The site on the KH-like domain of the GTPase Der from Solidesulfovibrio magneticus posed a mixed chemical problem. Arginines and lysine on its helices and loops lay near exposed aromatic rings on its strands, so an antibody Fv had to pair charges and cover nonpolar surface at once. All structures and changes in binding described here were predicted, not measured.

Target sequence: IRIGTGELNRAMRASLDKHQPPLVNGRRAKFYYLTQAADAPPTFVFFVSDTERVRDSYIKYLENSLRKLFGIATAPVKVVCRASH

Starting Fv: VH: EVQLVESGGGLVQPGGSLRLSCVASGLTFSNADLSWVRQAPGKGLEWVSAIDWDDDDTYYSDSVKGRFTISRDSSMNTLYLQMDSLRVEDTAVYFCARPHGVYYGGKYTPTLGLGYWGQGTLVTVSS VL: QSVVTQPPSVSAAPGQKVTISCSGGSFNIGIFPVSWYQQLPGTAPKLLIYDNDQRPSGIPDRFSGSKSGTSATLDITGLQTGDEADYYCGTKDSSFTRTVFGGGTKLTVL

Modelled complex:
Amino acid sequence: IRIGTGELNRAMRASLDKHQPPLVNGRRAKFYYLTQAADAPPTFVFFVSDTERVRDSYIKYLENSLRKLFGIATAPVKVVCRASH
Amino acid sequence: EVQLVESGGGLVQPGGSLRLSCVASGLTFSNADLSWVRQAPGKGLEWVSAIDWDDDDTYYSDSVKGRFTISRDSSMNTLYLQMDSLRVEDTAVYFCARPHGVYYGGKYTPTLGLGYWGQGTLVTVSS
Amino acid sequence: QSVVTQPPSVSAAPGQKVTISCSGGSFNIGIFPVSWYQQLPGTAPKLLIYDNDQRPSGIPDRFSGSKSGTSATLDITGLQTGDEADYYCGTKDSSFTRTVFGGGTKLTVL
């Protein structure tokens, strides 16, 4: 499946609004942008302020949100977070 | 309808200071990152600064970092740019801008494209 | 030097098509969406294209955008004399938080 970048980012913004990232050491990770880097398996790359504030449970929430919104029931999905260098 | 109006420009000597304001009407600033973009006479667009709508984190171009301070007052729908230690190369028309947005699930969702611009305010730094 | 580059000028006759390019790298255009702006003389920029290929309401479909790899293009068909303007591409840089603009392209309609 290939999802348009605009749809992905609207879905990400909606998911962040519904359930914001948790506080980690007094701050929340910022999610700047989302892309789909590959089709097989669908690979989603989140561009974030820092990866140490992104908990595995929150990434699971985002993955589950994408699956629900775009109908990706059981297929493998890869989720990657990248921070600026 | 959305309107952005800049003010506070003028003539200033090198080393001086100015404070620019941008007042929004017709739409609040409350869910969109706000930006200052400048254009020197006869030159292209240069991004200057932005402020995050959610937590007021600030970002600056390298050319202004440490000299300019962006801030906002959401209760007054106003964006500010405090410009200190001004240099001749800061001479430009300064625009405020905000993202184009679309409604998604009944909520306004900003894009990365700057959809709303003021008409600009001229800052001239000259001896 | 701008991190993304555009040709300084392009020209064509009324009714014809022009293509304006925006070339960058893997950590700007290669990741982030491209926007295009029109600036008529003496006016503020106006958004023509966001998210690589989307038009805001009120922008005619003779303006179209696309992105491939680290390059983006703006196509303008059915050129009109009112299209004479400067055109800028914009995207994010490798910091993820800073906007970068191309140097601008002057369109002349001959």

Numbering is sequential along each chain, with HC and LC marking the antibody's heavy and light chains. Initially, CDR-H2 aspartates paired with target R27 and K30, CDR-H3 lay along the helix bearing target R10 and D17, and the LC covered target Y32, Y33 and F47. Each variant was built on, and compared with, the best design so far, called the incumbent.

## Variant 1: LC F32Y

LC F32, in CDR-L1, packed against target Y33. With tyrosine there, the design ranked better and became the incumbent. The ring kept its packing, while the added hydroxyl hydrogen-bonded to target S84, a likely source of the gain. LC S94 also acquired a hydrogen bond to the target H85 backbone, and LC F96 traded target F47, A83 and S84 for Y33.

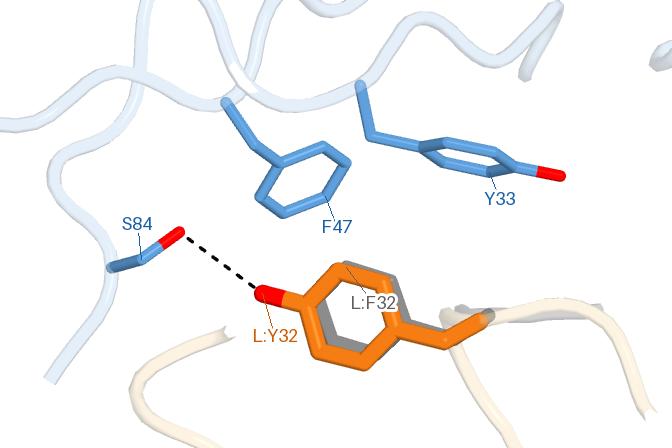
LC F32Y beside target Y33, F47 and S84, with the old side chain gray, the new one orange and target residues blue. Throughout, dashed lines are the polar contacts of just the one model drawn; the description keeps to bonds found in a majority of the models.

## Variant 2: HC Y104R/L112I

In CDR-H3, HC Y104 rested on target R10, A11 and A14, and HC L112 on target Y33. The pair of substitutions was predicted to impair binding severely. No reliable pose emerged. Arginine near target R10 might have been repelled, but neither change was tested separately here.

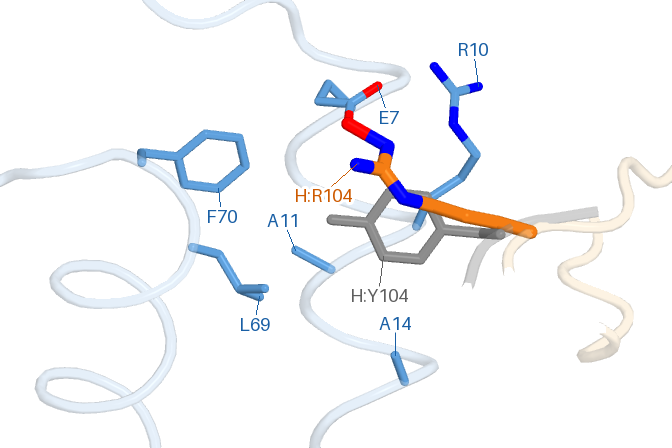
HC Y104R with target E7, R10, A11 and A14.

## Variant 3: LC S94L

LC S94, in CDR-L3, hydrogen-bonded to the backbone of target H85. Leucine ranked far worse, and the complex could not be modelled confidently. A larger side chain without a hydroxyl probably suited this polar contact poorly.

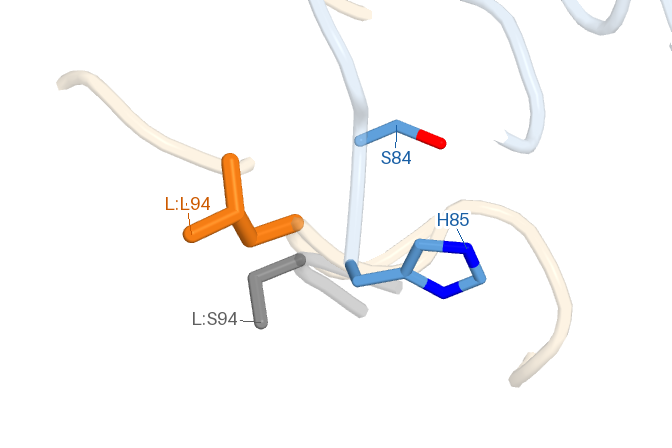
LC S94L beside target S84 and H85.

## Variant 4: HC Y59F, LC F96L

HC Y59 hydrogen-bonded to target K30, while LC F96 packed against target Y32 and Y33. This variant was expected to be a much weaker binder and had no dependable pose. It removed both a hydroxyl and an aromatic ring, and either loss could have mattered.

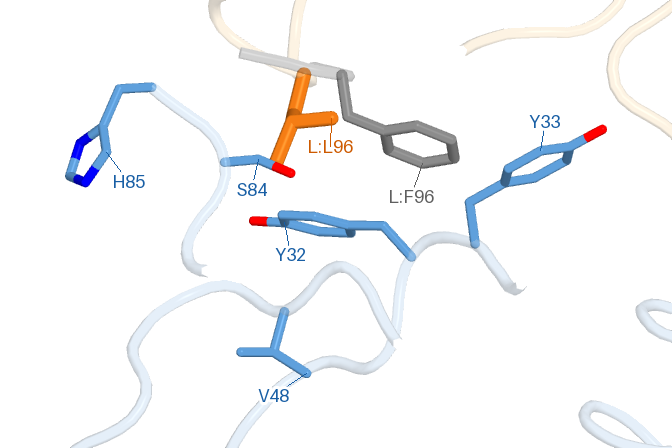
LC F96L laid onto the earlier design's pose, near target Y32 and Y33.

## Variant 5: LC S94F/S95N

LC S94 held the target H85 backbone, whereas LC S95 only grazed target Y32, S84 and H85. Replacing both was predicted to weaken binding sharply, leaving the pose uncertain. Phenylalanine could not supply serine's hydroxyl, although the asparagine may also have contributed.

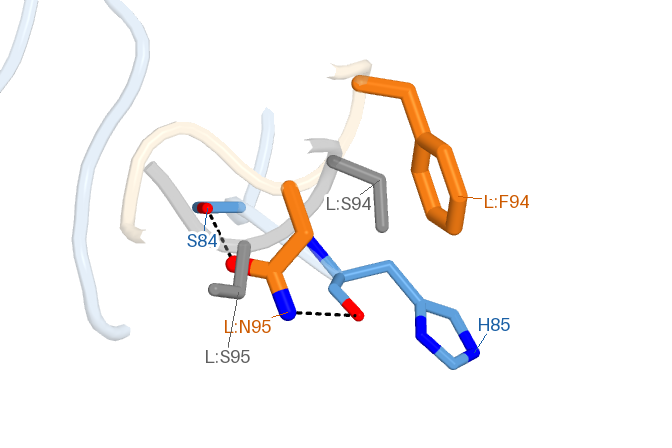
LC S94F/S95N with target S84 and H85.

## Variant 6: HC D57E/Y104L

HC D57 formed salt bridges with target R27 and K30, and HC Y104 covered target R10, A11 and A14. The variant ranked far worse, without a convincing placement. Glutamate kept the charge but lengthened its reach, and leucine lacked tyrosine's flat face; either might have spoiled the fit.

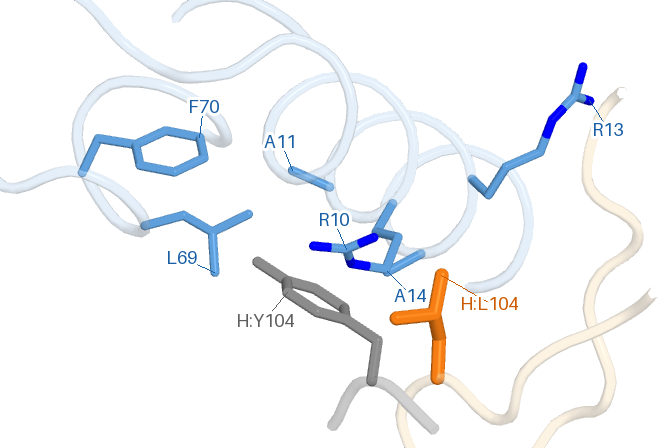
HC Y104L near target R10, A11, R13 and A14.

## Variant 7: HC D55E/Y104K

HC D55 paired with target K30, while HC Y104 lay on the helix at target R10, A11 and A14. Together, the substitutions were predicted to impair binding greatly. No pose was trustworthy. Losing the tyrosine was a recurring suspect, though again confounded by a second change.

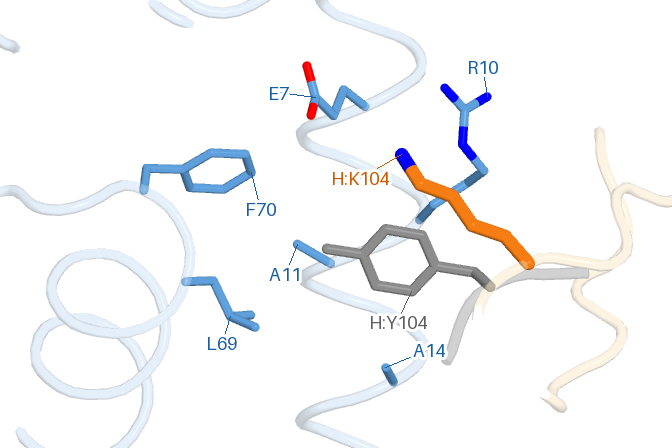
HC Y104K laid onto the earlier design's pose, near target E7, R10, A11 and A14.

## Variant 8: HC D55M/L112I

HC D55 made a salt bridge to target K30, and HC L112 packed against target Y33. This combination was predicted to strengthen binding and became the incumbent. HC M55 lay against target R27, while HC I112 retained the Y33 contact. Methionine can pack along an arginine's hydrocarbon stem, and neighboring aspartates may have made the lost charge dispensable. Neither substitution could be credited alone.

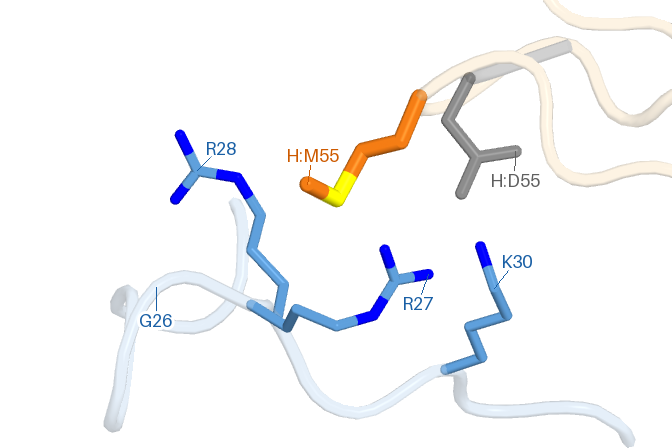
HC D55M among target G26, R27, R28 and K30.

## Variant 9: HC Y104V, LC P33N

HC Y104 contacted target R10, A11 and A14, and LC P33, in CDR-L1, touched target Y33. A much weaker binder was expected, with no credible pose. Valine offered less surface and asparagine introduced polarity at a packing contact, so both were plausible causes.

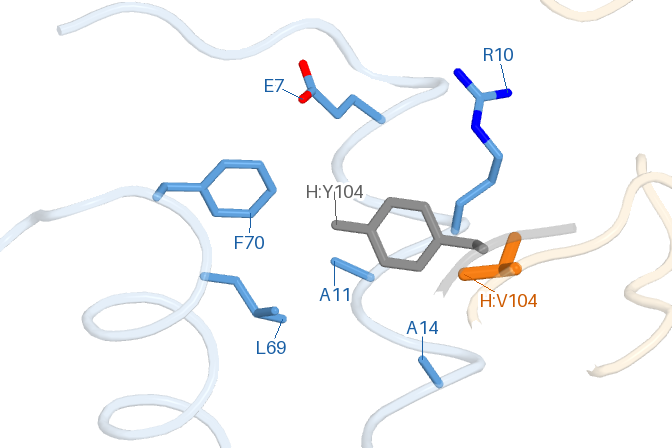
HC Y104V with target R10, A11, A14 and L69.

## Variant 10: HC Y103G

HC Y103, in CDR-H3, had no persistent target contact. Glycine ranked far worse and left the docking unresolved. Contacts did not explain this; perhaps the tyrosine supported the loop's shape, which flexible glycine would loosen.

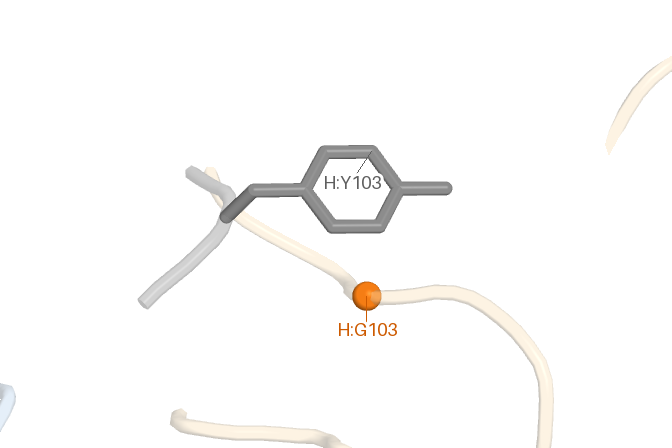
HC Y103G laid onto the earlier design's pose, with no target residue close enough to draw.

## Variant 11: LC S94V

LC S94 still hydrogen-bonded to the target H85 backbone. Valine was predicted to weaken binding drastically, and no firm pose was found. Even a compact nonpolar replacement fared poorly, suggesting that the hydroxyl mattered.

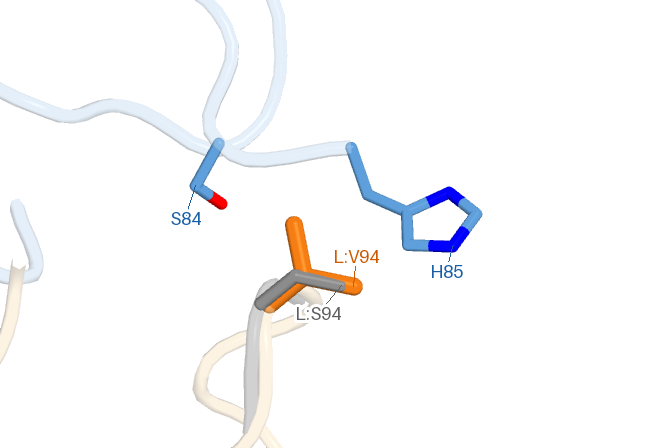
LC S94V next to target S84 and H85.

## Variant 12: LC Y32F

LC Y32 packed against target Y33 and hydrogen-bonded to target S84. Reverting to phenylalanine ranked worse. Packing survived, but the S84 bond disappeared, as did that from LC S94 to target H85. New contacts (HC D54 with target K30, LC F27 with H85, LC F96 with F47) apparently failed to compensate, supporting a role for the hydroxyl.

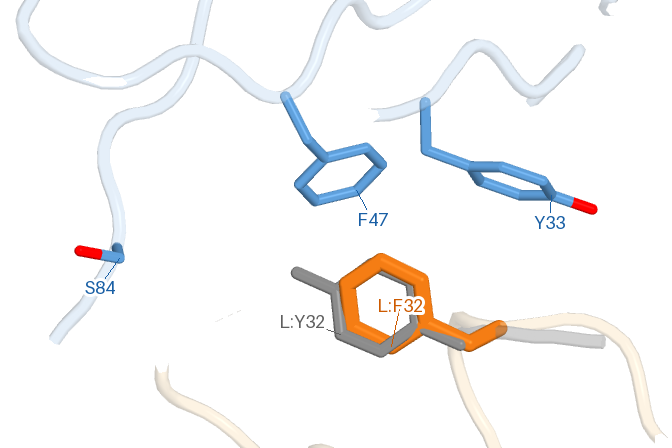
LC Y32F with target Y33, F47 and S84.

## Variant 13: LC P33L

LC P33 packed against target Y33. Leucine was predicted to improve binding greatly and was carried into the new incumbent. It kept Y33 and also reached target T5 and N9, probably filling space between strand and helix. Salt bridges appeared from HC D54 to target R28 and from LC D51 to target R13. HC T109 moved from target R13 to D17, while HC V102 and I112 lost their packing, so the gain may have reflected wider resettling.

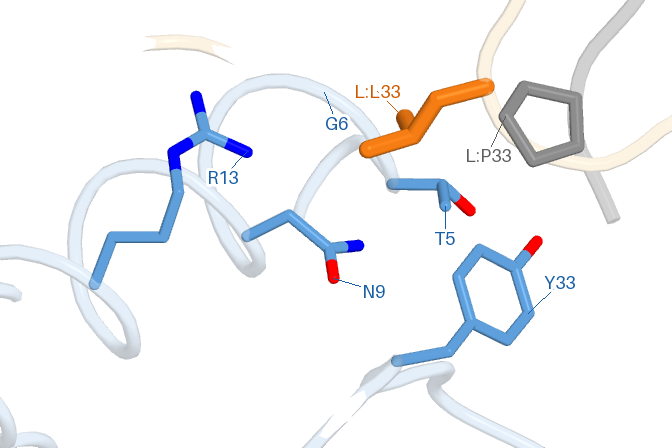
LC P33L among target T5, N9, R13 and Y33.

## Variant 14: HC Y103G

In this incumbent, too, HC Y103 lacked a lasting target contact. The glycine variant ranked far worse. Glycine made no steady contact either, but the pose shifted, separating HC N31 from target D17, HC D54 from R28 and HC M55 from R27. These distant losses fitted an indirect, structural role for the tyrosine.

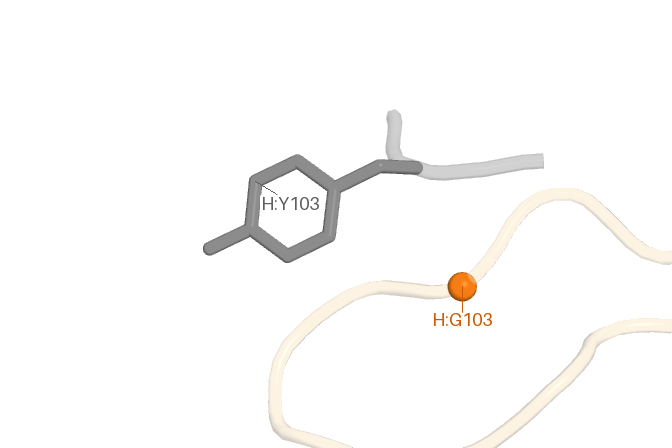
HC Y103G, with the old binder laid onto the new pose and no target residue close enough to draw.

## Variant 15: HC Y104L/T109Y

HC Y104 now packed against target R10 and A11, and HC T109 against target D17. The substitutions were predicted to impair binding heavily, and no pose could be trusted. A new ring at HC 109 evidently did not offset removing one at HC 104, and may itself have crowded the helix.

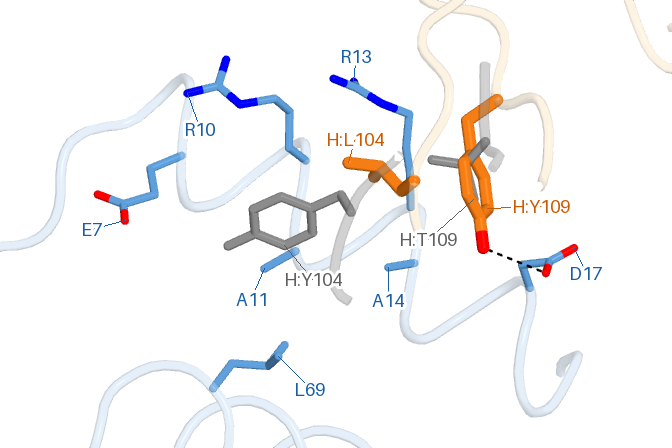
HC Y104L/T109Y with target R10, A11, R13, A14 and D17.

## Variant 16: HC I112P, LC S94N

HC I112 no longer touched the target consistently, while LC S94 retained its bond to the target H85 backbone. This variant was expected to be a far weaker binder. Proline packed against target R13, but asparagine merely brushed target S84 and H85. Polarity alone seemingly could not replace serine, though proline may also have strained CDR-H3.

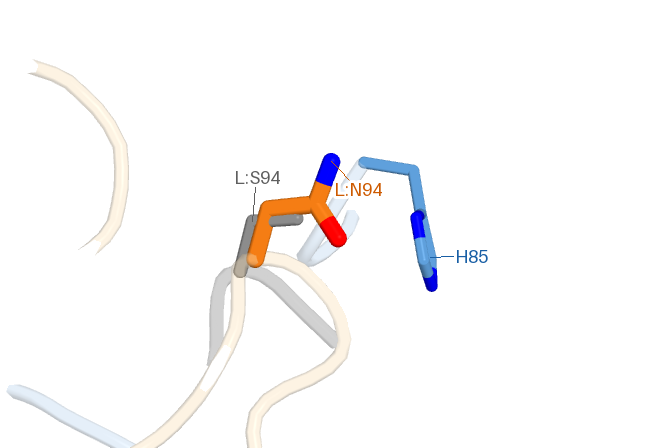
LC S94N beside target H85.

## Variant 17: HC Y104R

HC Y104 lay against target R10 and A11. Arginine, now the only substitution, ranked far worse and yielded no reliable pose. Since charged and aliphatic replacements had all appeared in poorly ranked variants, loss of the aromatic side chain was a simpler explanation than repulsion alone.

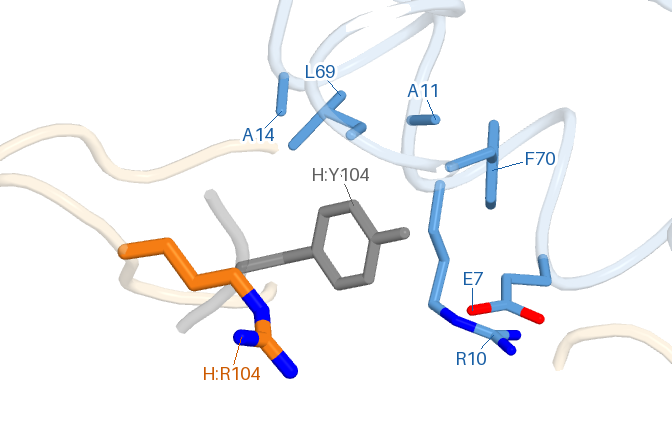
HC Y104R laid onto the earlier design's pose, near target E7, R10, A11 and A14.

## Variant 18: HC K107W, LC I31F

HC K107 packed against target D17 and formed a salt bridge with it; LC I31 had no stable contact. The pair was predicted to weaken binding. Tryptophan covered target A14, D17 and K18, and phenylalanine packed against target Y33, T35 and F47, with a backbone hydrogen bond to Y33. HC Y104 also bonded to target E7, and HC T109 regained target R13. The lost salt bridge may have outweighed these additions, but the substitutions were not separated.

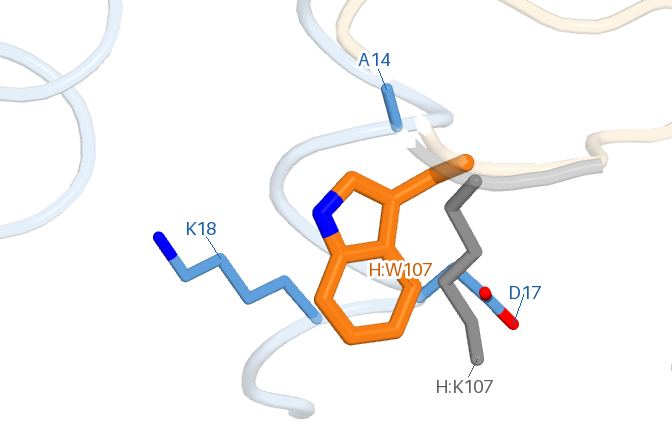
HC K107W with target A14, D17 and K18.

## What the predictions favored

The best design carried HC D55M/L112I and LC F32Y/P33L. It ranked far better than the start, with a confidently modelled interface.

Final Fv: VH: EVQLVESGGGLVQPGGSLRLSCVASGLTFSNADLSWVRQAPGKGLEWVSAIDWDMDDTYYSDSVKGRFTISRDSSMNTLYLQMDSLRVEDTAVYFCARPHGVYYGGKYTPTIGLGYWGQGTLVTVSS VL: QSVVTQPPSVSAAPGQKVTISCSGGSFNIGIYLVSWYQQLPGTAPKLLIYDNDQRPSGIPDRFSGSKSGTSATLDITGLQTGDEADYYCGTKDSSFTRTVFGGGTKLTVL

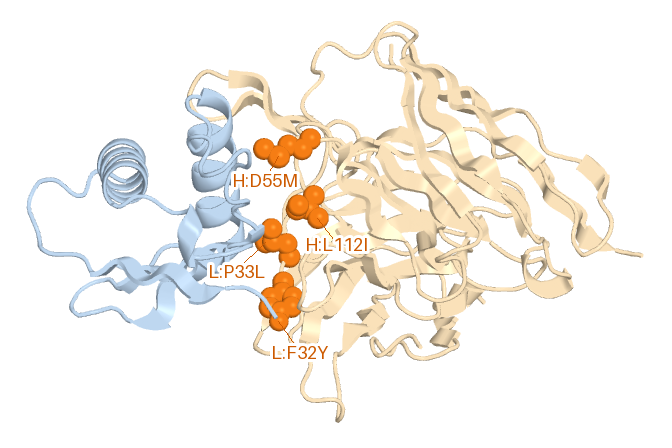
The final complex, with the target pale blue, the binder pale orange and side chains that differ from the start as orange spheres.

The predictions favored complementary charges around a well-packed aromatic patch. Aspartates at HC 52, 54 and 57 met target R27, R28 and K30, assisted by HC Y59, while HC 55 accepted methionine. On the helix, LC D51 paired with target R10 and R13, HC K107 paired with target D17, and HC Y104 supplied aromatic packing.

Around target Y33, the preferred side chains were tyrosine at LC 32 and leucine at LC 33, with LC F96 covering the neighboring rings and a small hydroxyl at LC 94 holding the target H85 backbone. The predictions argued against replacing HC Y104 with charged or aliphatic residues, enlarging LC S94, or putting glycine at HC 103, despite its lack of direct contacts. More tentatively, they discouraged exchanging the HC K107 salt bridge for bulk.